Designing a minibinder against Sm protein F

The starting design is a 92-residue minibinder that lays one of its strands alongside a strand of its target, Sm protein F from the BOP clade. All structures and outcomes here come from computation rather than experiment.

Target: MATVPVNPKPFLNNLTGKPVIVKLKWGMEYKGYLVSVDSYMNLQLANTEEYIDGQFSGNLGEILIRCNNVMYMRGVPEDTEIEDAE

Starting design: PIQEITVELSEDLTMTLRLDGEEATLTIDDDGEIYDVVFNIKGPPILFFAGNDIILVRRISDDLLNINIFDREGNFEDSVFYRIEDGVISLQ

Modelled complex:
């Protein structure tokens, strides 16, 4: 196969300047712009919104997320509708 | 219909992909420690931190999903490809 594996650091660097969603092991989700990624994959976000149990909890502005707290991270899809019935 | 395929990556590490329509669940069992993530199979790539492993999930074509597995230092460990045809998944 001619496909070269995409490594975690280049993947994160490609998201810099773009909106992301970061889920923490502790249940919180953060939606914001990825400002920087350091050599240990710690993440700096700007214009950051906090979500708890899918509900907006507040605007945190600029935050630093230490890598060891991250469960997963992804770019923001354009269609983000959530079907929570209640 | 619900589809599920488990791959044994090493003696103590297994990976299961479960697909229900467009909803996918990737589960990592690392020596009894369970990590999972739910994502849209047609969605953007996701970087998933499963214990001692970093996992990058990418849809690389209309019918091919790639999962690259790294250690916490970013060293490549393994790569798995799932083929998705007409809603049916299979190991490539």
């Amino acid at each position: 196969m001619a496909t070269v594996p995409v490594n975690p650091k280049p993947f994160l660097n490609n998201l810099t300047g773009k909106p992301v969603i970061v889920k923490l092991k502790w249940g919180m989700e953060y939606k914001g712009y990825l400002v920087s990624v350091d050599s240990y994959m710690n993440l700096q976000l700007a214009n950051t919104e906090e979500y708890i149990d899918g509900q907006f909890s507040g605007n945190l502005g600029e935050i630093l997320i230490r890598c060891n707290n991250v469960m997963y991270m992804r770019g923001v899809p354009e269609d983000t509708e959530i079907e929570d019935a209640e | 219909p619900i589809q599920e395929i488990t791959v044994e990556l090493s003696e103590d590490l297994t990976m299961t992909l479960r697909l229900d329509g467009e909803e996918a669940t990737l589960t990592i069992d690392d020596d009894g420690e369970i990590y999972d993530v739910v994502f849209n199979i047609k969605g953007p790539p996701i970087l998933f931190f499963a214990g001692n492993d970093i996992i990058l999930v990418r849809r690389i074509s209309d019918d091919l999903l790639n999962i690259n597995i790294f250690d916490r230092e970013g060293n490549f460990e393994d790569s798995v490809f799932y083929r998705i045809e007409d809603g049916v998944i299979s190991l490539q």

Binder Leu47 and Phe49 pair the strands through backbone hydrogen bonds to target Met73 and Met71, respectively. Binder Val37, Ile46 and Phe48 gather around target Tyr72, while binder Ile54, Leu56, Arg58 and Phe70 cover the target's N-terminal loop and adjoining helix. Each round makes substitutions in the best design so far, called the template.

Q: Binder Arg58 touches target Val6, and binder Phe70 rests on target Asn7 and Pro8. Is the R58Y/F70V variant predicted to be the better binder?

A: No, it is predicted comparable, and the template stays. Tyr58 still meets target Val6, but Val70 reaches only target Pro8. New contacts, including a hydrogen bond from binder Asn66 to the target Val6 backbone, may offset the lost ring.

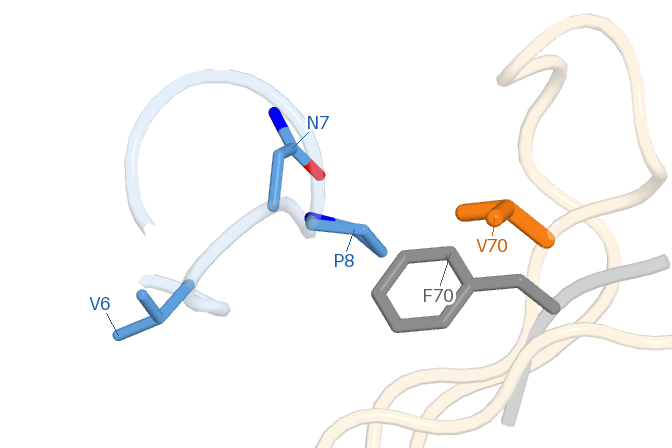
F70V is shown with the old side chain gray, the new one orange, and target Val6, Asn7 and Pro8 blue. These views use one predicted model apiece and draw its polar contacts as dashes; the text follows the consensus of the predictions, so the two can differ.

Q: In the binder's loops, Pro44 touches target Pro77 and Phe76 has no steady partner. Can P44A/F76N out-bind the template in the model?

A: No, it ties and is set aside. Ala44 loses its contact, while Asn76 forms a backbone hydrogen bond with target Val6. Gains and losses may cancel.

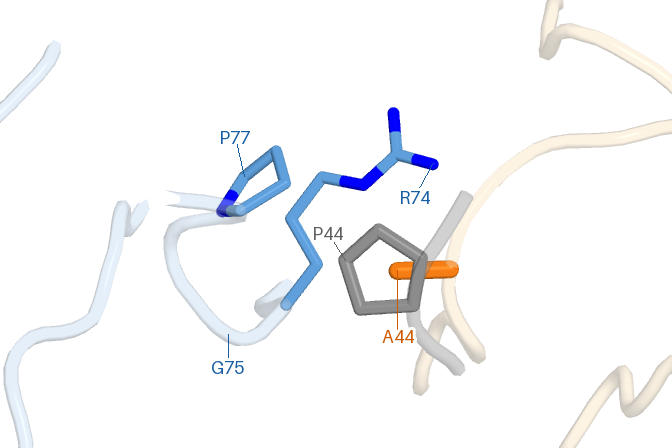
P44A is shown with target Arg74, Gly75 and Pro77.

Q: Binder Pro45 touches target Phe11, Ile46 meets target Tyr72 and Arg74, Leu47 nestles against target Pro8, Phe11 and Leu12, and Phe76 is free of the target. Is P45R/I46D/L47R/F76I expected to make the binder stickier?

A: No, far less sticky by prediction, with no reliable placement. Putting charges against a largely nonpolar surface is the likely cause, though no single substitution can be blamed.

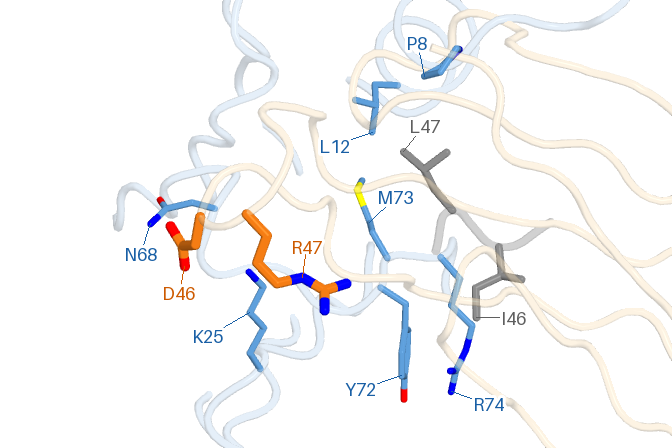
L47R and I46D are laid onto the template's pose near target Pro8, Leu12, Tyr72 and Arg74.

Q: Binder Asp36 grazes target Met71, and binder Phe49 lies against target Val70 and Met71. Is D36T/F49Y predicted to bind better?

A: No, it is predicted worse. Thr36 remains marginal. Tyr49 keeps the strand pairing, touches target Met41, Cys67 and Val70, and hydrogen-bonds to the Met41 backbone. Burying its hydroxyl may cost more than that bond returns.

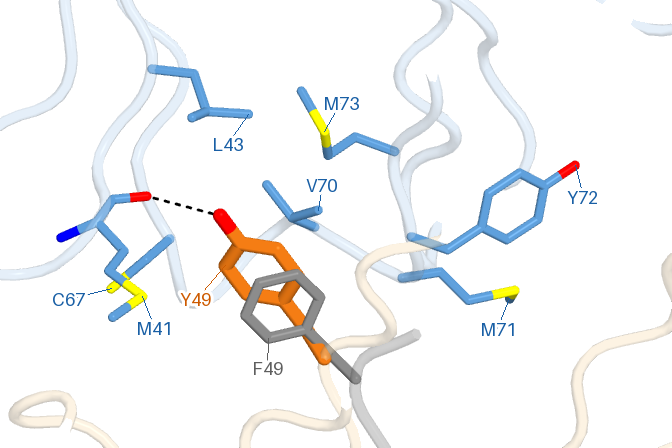
F49Y is shown among target Met41, Cys67, Val70 and Met71.

Q: Binder Gly74 sits in a loop without lasting target contact. Can G74D out-bind the template in the model?

A: Yes, it can, and it becomes the template. Asp74 touches target Asn7 and Lys9, hydrogen-bonding to Asn7 and to the Lys9 backbone. Aspartate probably suits this spot because the start of a helix offers exposed backbone NH groups to a short, negatively charged side chain.

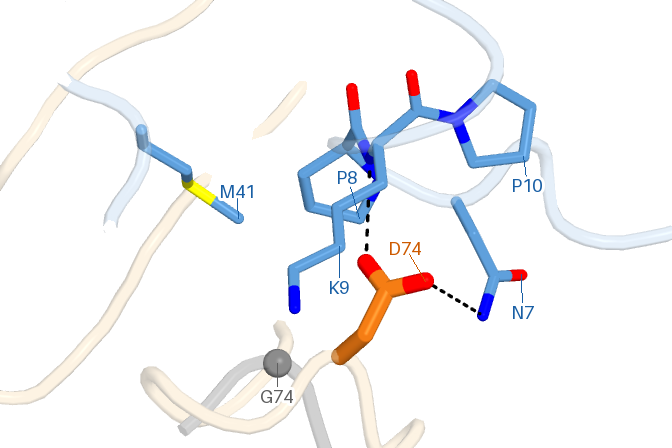
G74D is shown beside target Asn7, Pro8, Lys9 and Pro10.

Q: Binder Phe49 contacts target Val70 and Met71, while Leu56, on the next binder strand, contacts target Val6 and Phe11. Does F49Y/L56F make the modelled binder stickier?

A: No, less sticky. Tyr49 again bonds to the target Met41 backbone, and Phe56 adds target Asn7 to its contacts. Two setbacks cast suspicion on the tyrosine, although neither isolates it.

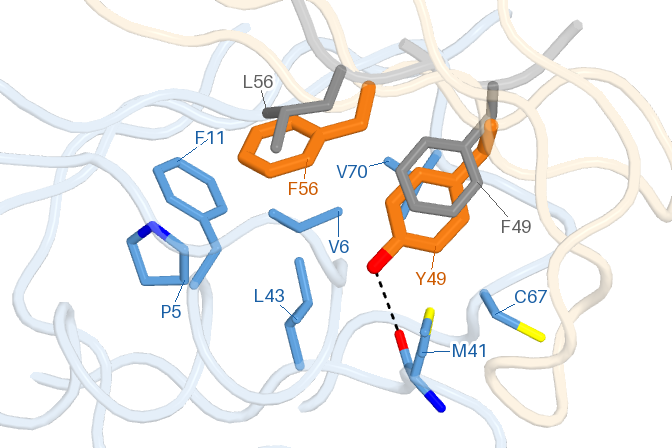
F49Y and L56F are shown with target Val6, Phe11, Met41 and Val70.

Q: Binder Ile46, Phe48 and Phe49 run along the target from Val70 to Arg74, and binder Phe70 covers target Pro5 through Pro8. Is I46T/F48Q/F49L/F70L predicted to be the better binder?

A: No, it is predicted far worse, and its position on the target is uncertain. Removing so much aromatic and nonpolar surface probably undermines both patches at once.

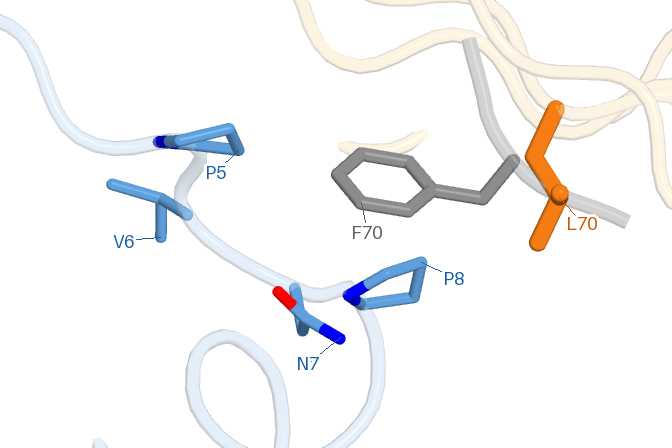
F70L is overlaid on the template's pose beside target Pro5 through Pro8.

Q: Binder Asp74 hydrogen-bonds to target Asn7 and Lys9, and binder Phe76 now touches target Pro5. Can D74E/F76K be expected to out-bind the template?

A: No, it falls short. Neither new residue holds a target contact. Glutamate keeps the charge but is longer, which suggests that reach matters at position 74, though losing the Phe76 ring may also contribute.

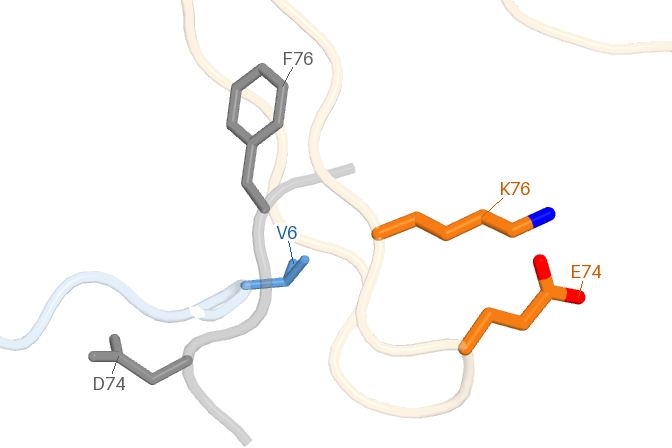
D74E and F76K are shown near target Val6, with the old binder laid onto the new pose.

Q: Binder Asp53 and Ile60 share a strand, and neither steadily touches the target. Does D53K/I60V make the binder stickier in the model?

A: Yes, stickier, and both substitutions join the template. Lys53 and Val60 also lack steady partners, so the contacts do not explain the gain.

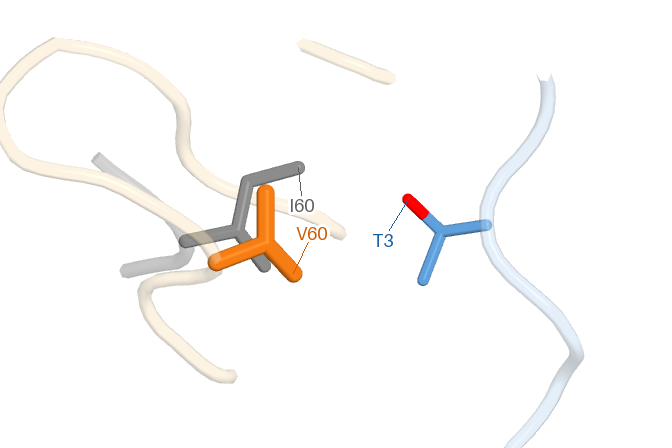
I60V is shown with target Thr3.

Q: Binder Pro45 and Leu47 lean on the target helix, Ile46 meets target Tyr72 and Arg74, and Asp74 bonds to target Asn7 and Lys9. Is P45S/I46T/L47E/D74W predicted to bind better?

A: No, it is predicted far worse, with no dependable docking. Glutamate likely fits poorly in the nonpolar site of Leu47, and tryptophan cannot reproduce aspartate's side-chain hydrogen bonds, but their shares cannot be separated.

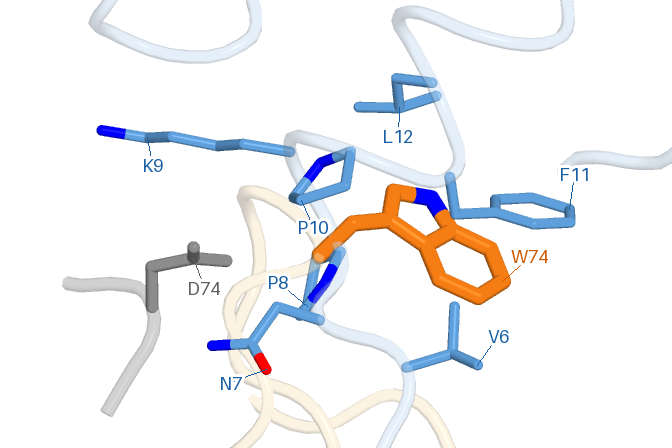
D74W is laid onto the template's pose beside target Val6 through Leu12.

Q: Binder Leu47 and Phe49 anchor the paired strand, Asn68 brushes target Pro5 and Val6, and Phe76 touches target Pro5. Can L47N/F49H/N68K/F76M out-bind the template in the model?

A: No, it falls far short, and no trustworthy arrangement emerges. Polar residues could in principle make the same backbone bonds, so the pairing may also need nonpolar side chains at 47 and 49.

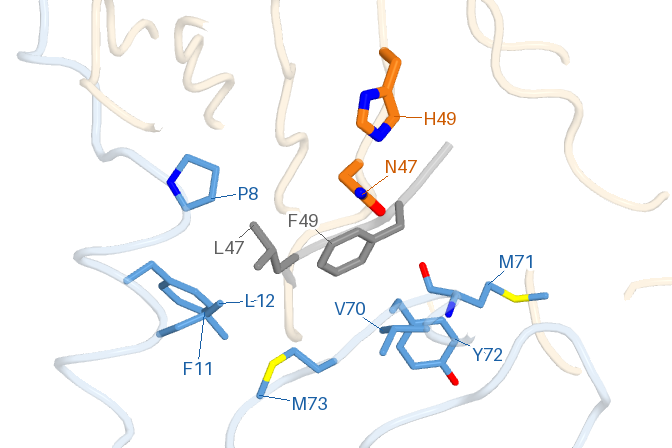
L47N and F49H are overlaid on the template's pose with target Phe11, Leu12, Met71 and Met73.

Q: Binder Asp36 skims target Met71, Pro44 meets target Pro77, Arg58 touches target Val6 and bonds to the target Val4 backbone, and Val60 has no steady partner. Is D36L/P44W/R58F/V60H expected to make the binder stickier?

A: No, less sticky. Trp44 reaches target Gly75 and Pro77, and His60 bonds to the target Ala2 backbone, but Phe58 loses arginine's hydrogen bond and Leu36 stays marginal. The added contacts at the rim seem to be worth little, and the source of the loss is unclear.

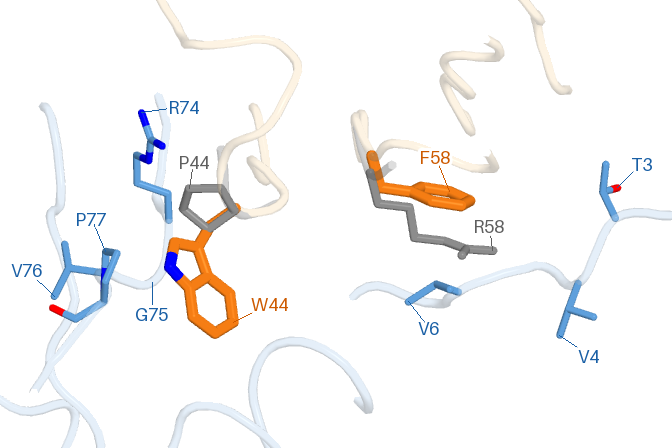
P44W and R58F are shown with target Val4, Val6, Gly75 and Pro77.

Q: Binder Ile54 touches target Pro8 and Met41, while binder Arg58, Phe70 and Phe76 line the target from Val4 to Pro8. Is I54F/R58L/F70M/F76W predicted to be the better binder?

A: No, it is predicted worse. Trp76 spreads over target Pro5 through Pro8, but the binder shifts. Its Leu47 leaves target Pro8 and Phe11, and its Asp74 loses the backbone hydrogen bond to target Asn7. The bulkier residues may push it off those anchors.

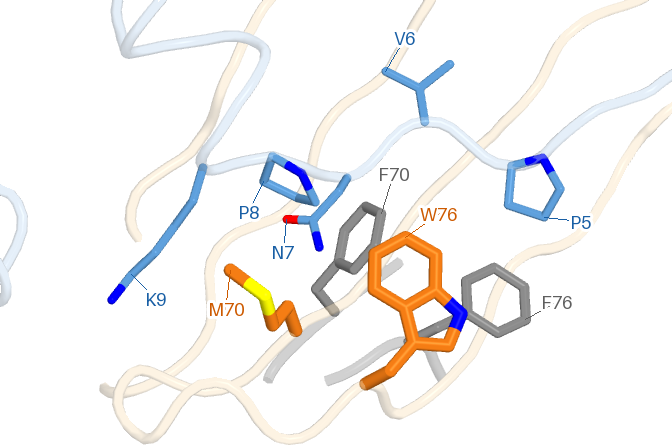
F70M and F76W are shown along target Pro5 through Lys9.

Q: Binder Phe76 rests on target Pro5, and binder Ile89 makes no regular contact. Can F76L/I89L be expected to out-bind the template?

A: No, it falls short. Neither leucine engages the target. Losing the aromatic ring against proline is the likelier cause.

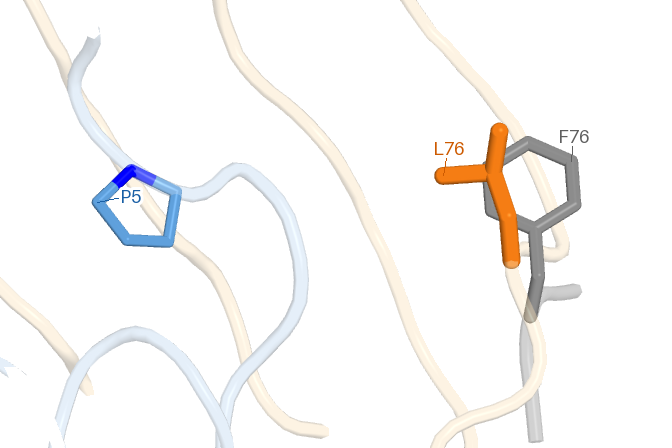
F76L is shown with target Pro5.

Q: Binder Phe49 sits against target Val70 and Met71, and binder Phe76 against target Pro5. Does F49L/F76Y make the modelled binder stickier?

A: No, less sticky. Tyr76 retains its contact, while Leu49 keeps the backbone pairing and touches target Met41 and Val70. Leucine may fill this site less well than a phenyl ring, though the tyrosine could share the blame.

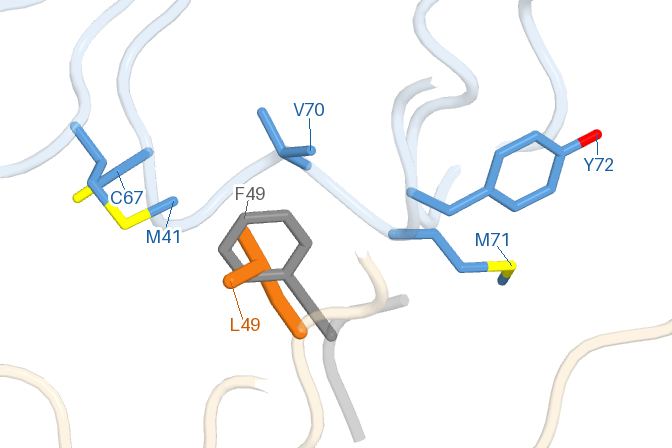
F49L is shown among target Met41, Cys67, Val70 and Met71.

Q: Binder Arg58 hydrogen-bonds to the target Val4 backbone and touches target Val6. Is R58E predicted to bind better?

A: No, it is predicted comparable, so arginine stays. Glu58 gives up those contacts and reverses the charge with little effect, suggesting that this position contributes little.

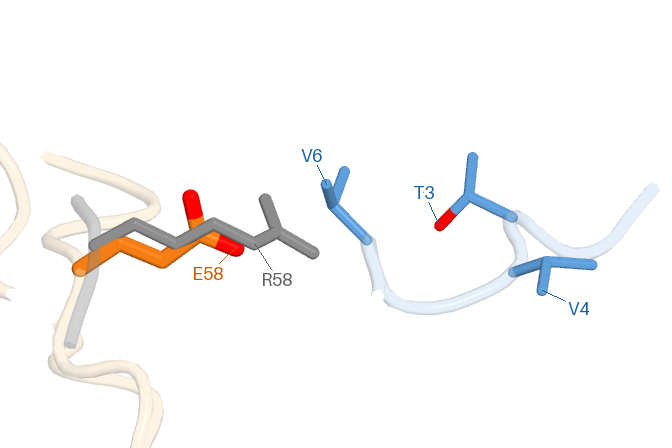
R58E is shown near target Thr3, Val4 and Val6.

Q: Binder Ile54 meets target Pro8 and Met41, whereas binder Pro1, Glu22 and Ile89 have no steady partners. Can P1S/E22D/I54V/I89L out-bind the template in the model?

A: Yes, it can, and all four are carried forward. Val54 keeps only target Pro8, and the others remain out of contact. A smaller residue at 54 might ease the fit, but the contacts give no clear explanation.

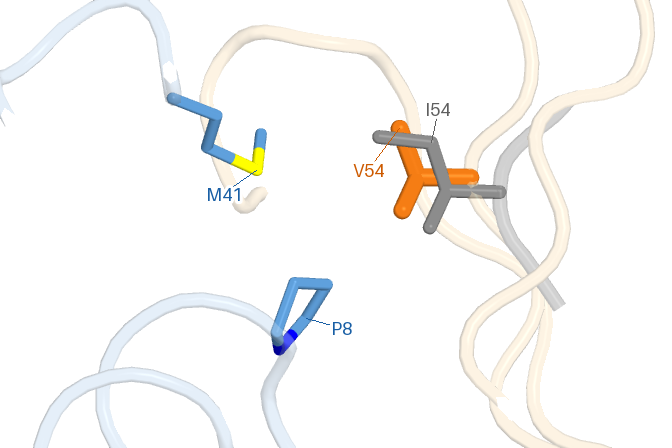
I54V is shown with target Pro8 and Met41.

Q: Binder Phe70 covers target Val6, Asn7 and Pro8. Is F70N expected to make the binder stickier?

A: No, far less sticky by prediction. Asn70 touches only target Pro8, and binder Asp74 loses its hydrogen bonds to target Asn7 and Lys9. A nonpolar residue here probably helps seat the Asp74 loop. Valine is tolerated alongside R58Y in the first round, but that design has no Asp74 to support.

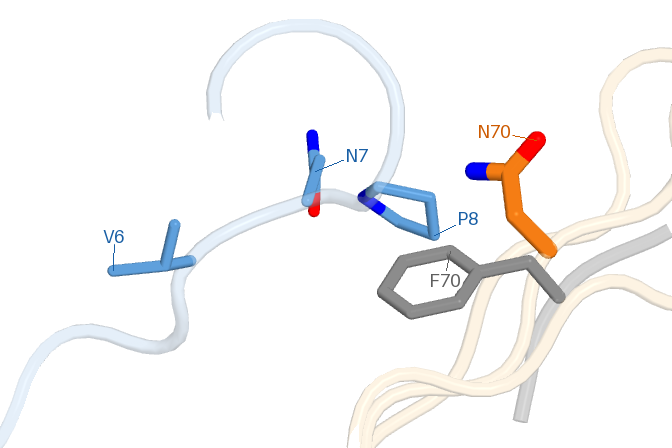
F70N is shown beside target Val6, Asn7 and Pro8.

The best design carries P1S/E22D/D53K/I54V/I60V/G74D/I89L. It is predicted to bind far better than the starting design, and its interface is modelled with confidence.

Final design: SIQEITVELSEDLTMTLRLDGDEATLTIDDDGEIYDVVFNIKGPPILFFAGNKVILVRRVSDDLLNINIFDREDNFEDSVFYRIEDGVLSLQ

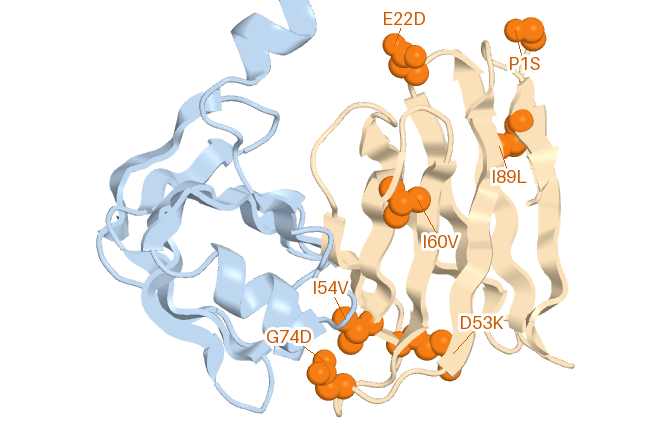
The final complex shows the target in pale blue, the binder in pale orange, and side chains that differ from the start as orange spheres.

The predictions favor a binder strand paired with target Met71 and Met73 and surrounded by nonpolar side chains. On the binder, that means Leu47 against the target helix, Phe49 by target Met41 and Val70, Val37 and Ile46 on target Tyr72, and Pro45 and Leu56 on target Phe11. At the start of the helix, single substitutions support binder Phe70 over target Val6 through Pro8, and binder Asp74 bonding to target Asn7 and Lys9. Grouped substitutions point more tentatively to a compact residue at binder position 54 and, once Asp74 is present, to keeping Phe76, while position 58 is tolerant.

The predictions disfavor charged or polar replacements along binder positions 45 to 49, variants with tyrosine or leucine at 49, asparagine at 70, and variants with longer side chains at 74. Bulky additions that gain contacts at the rim bring no predicted benefit in the combinations tried.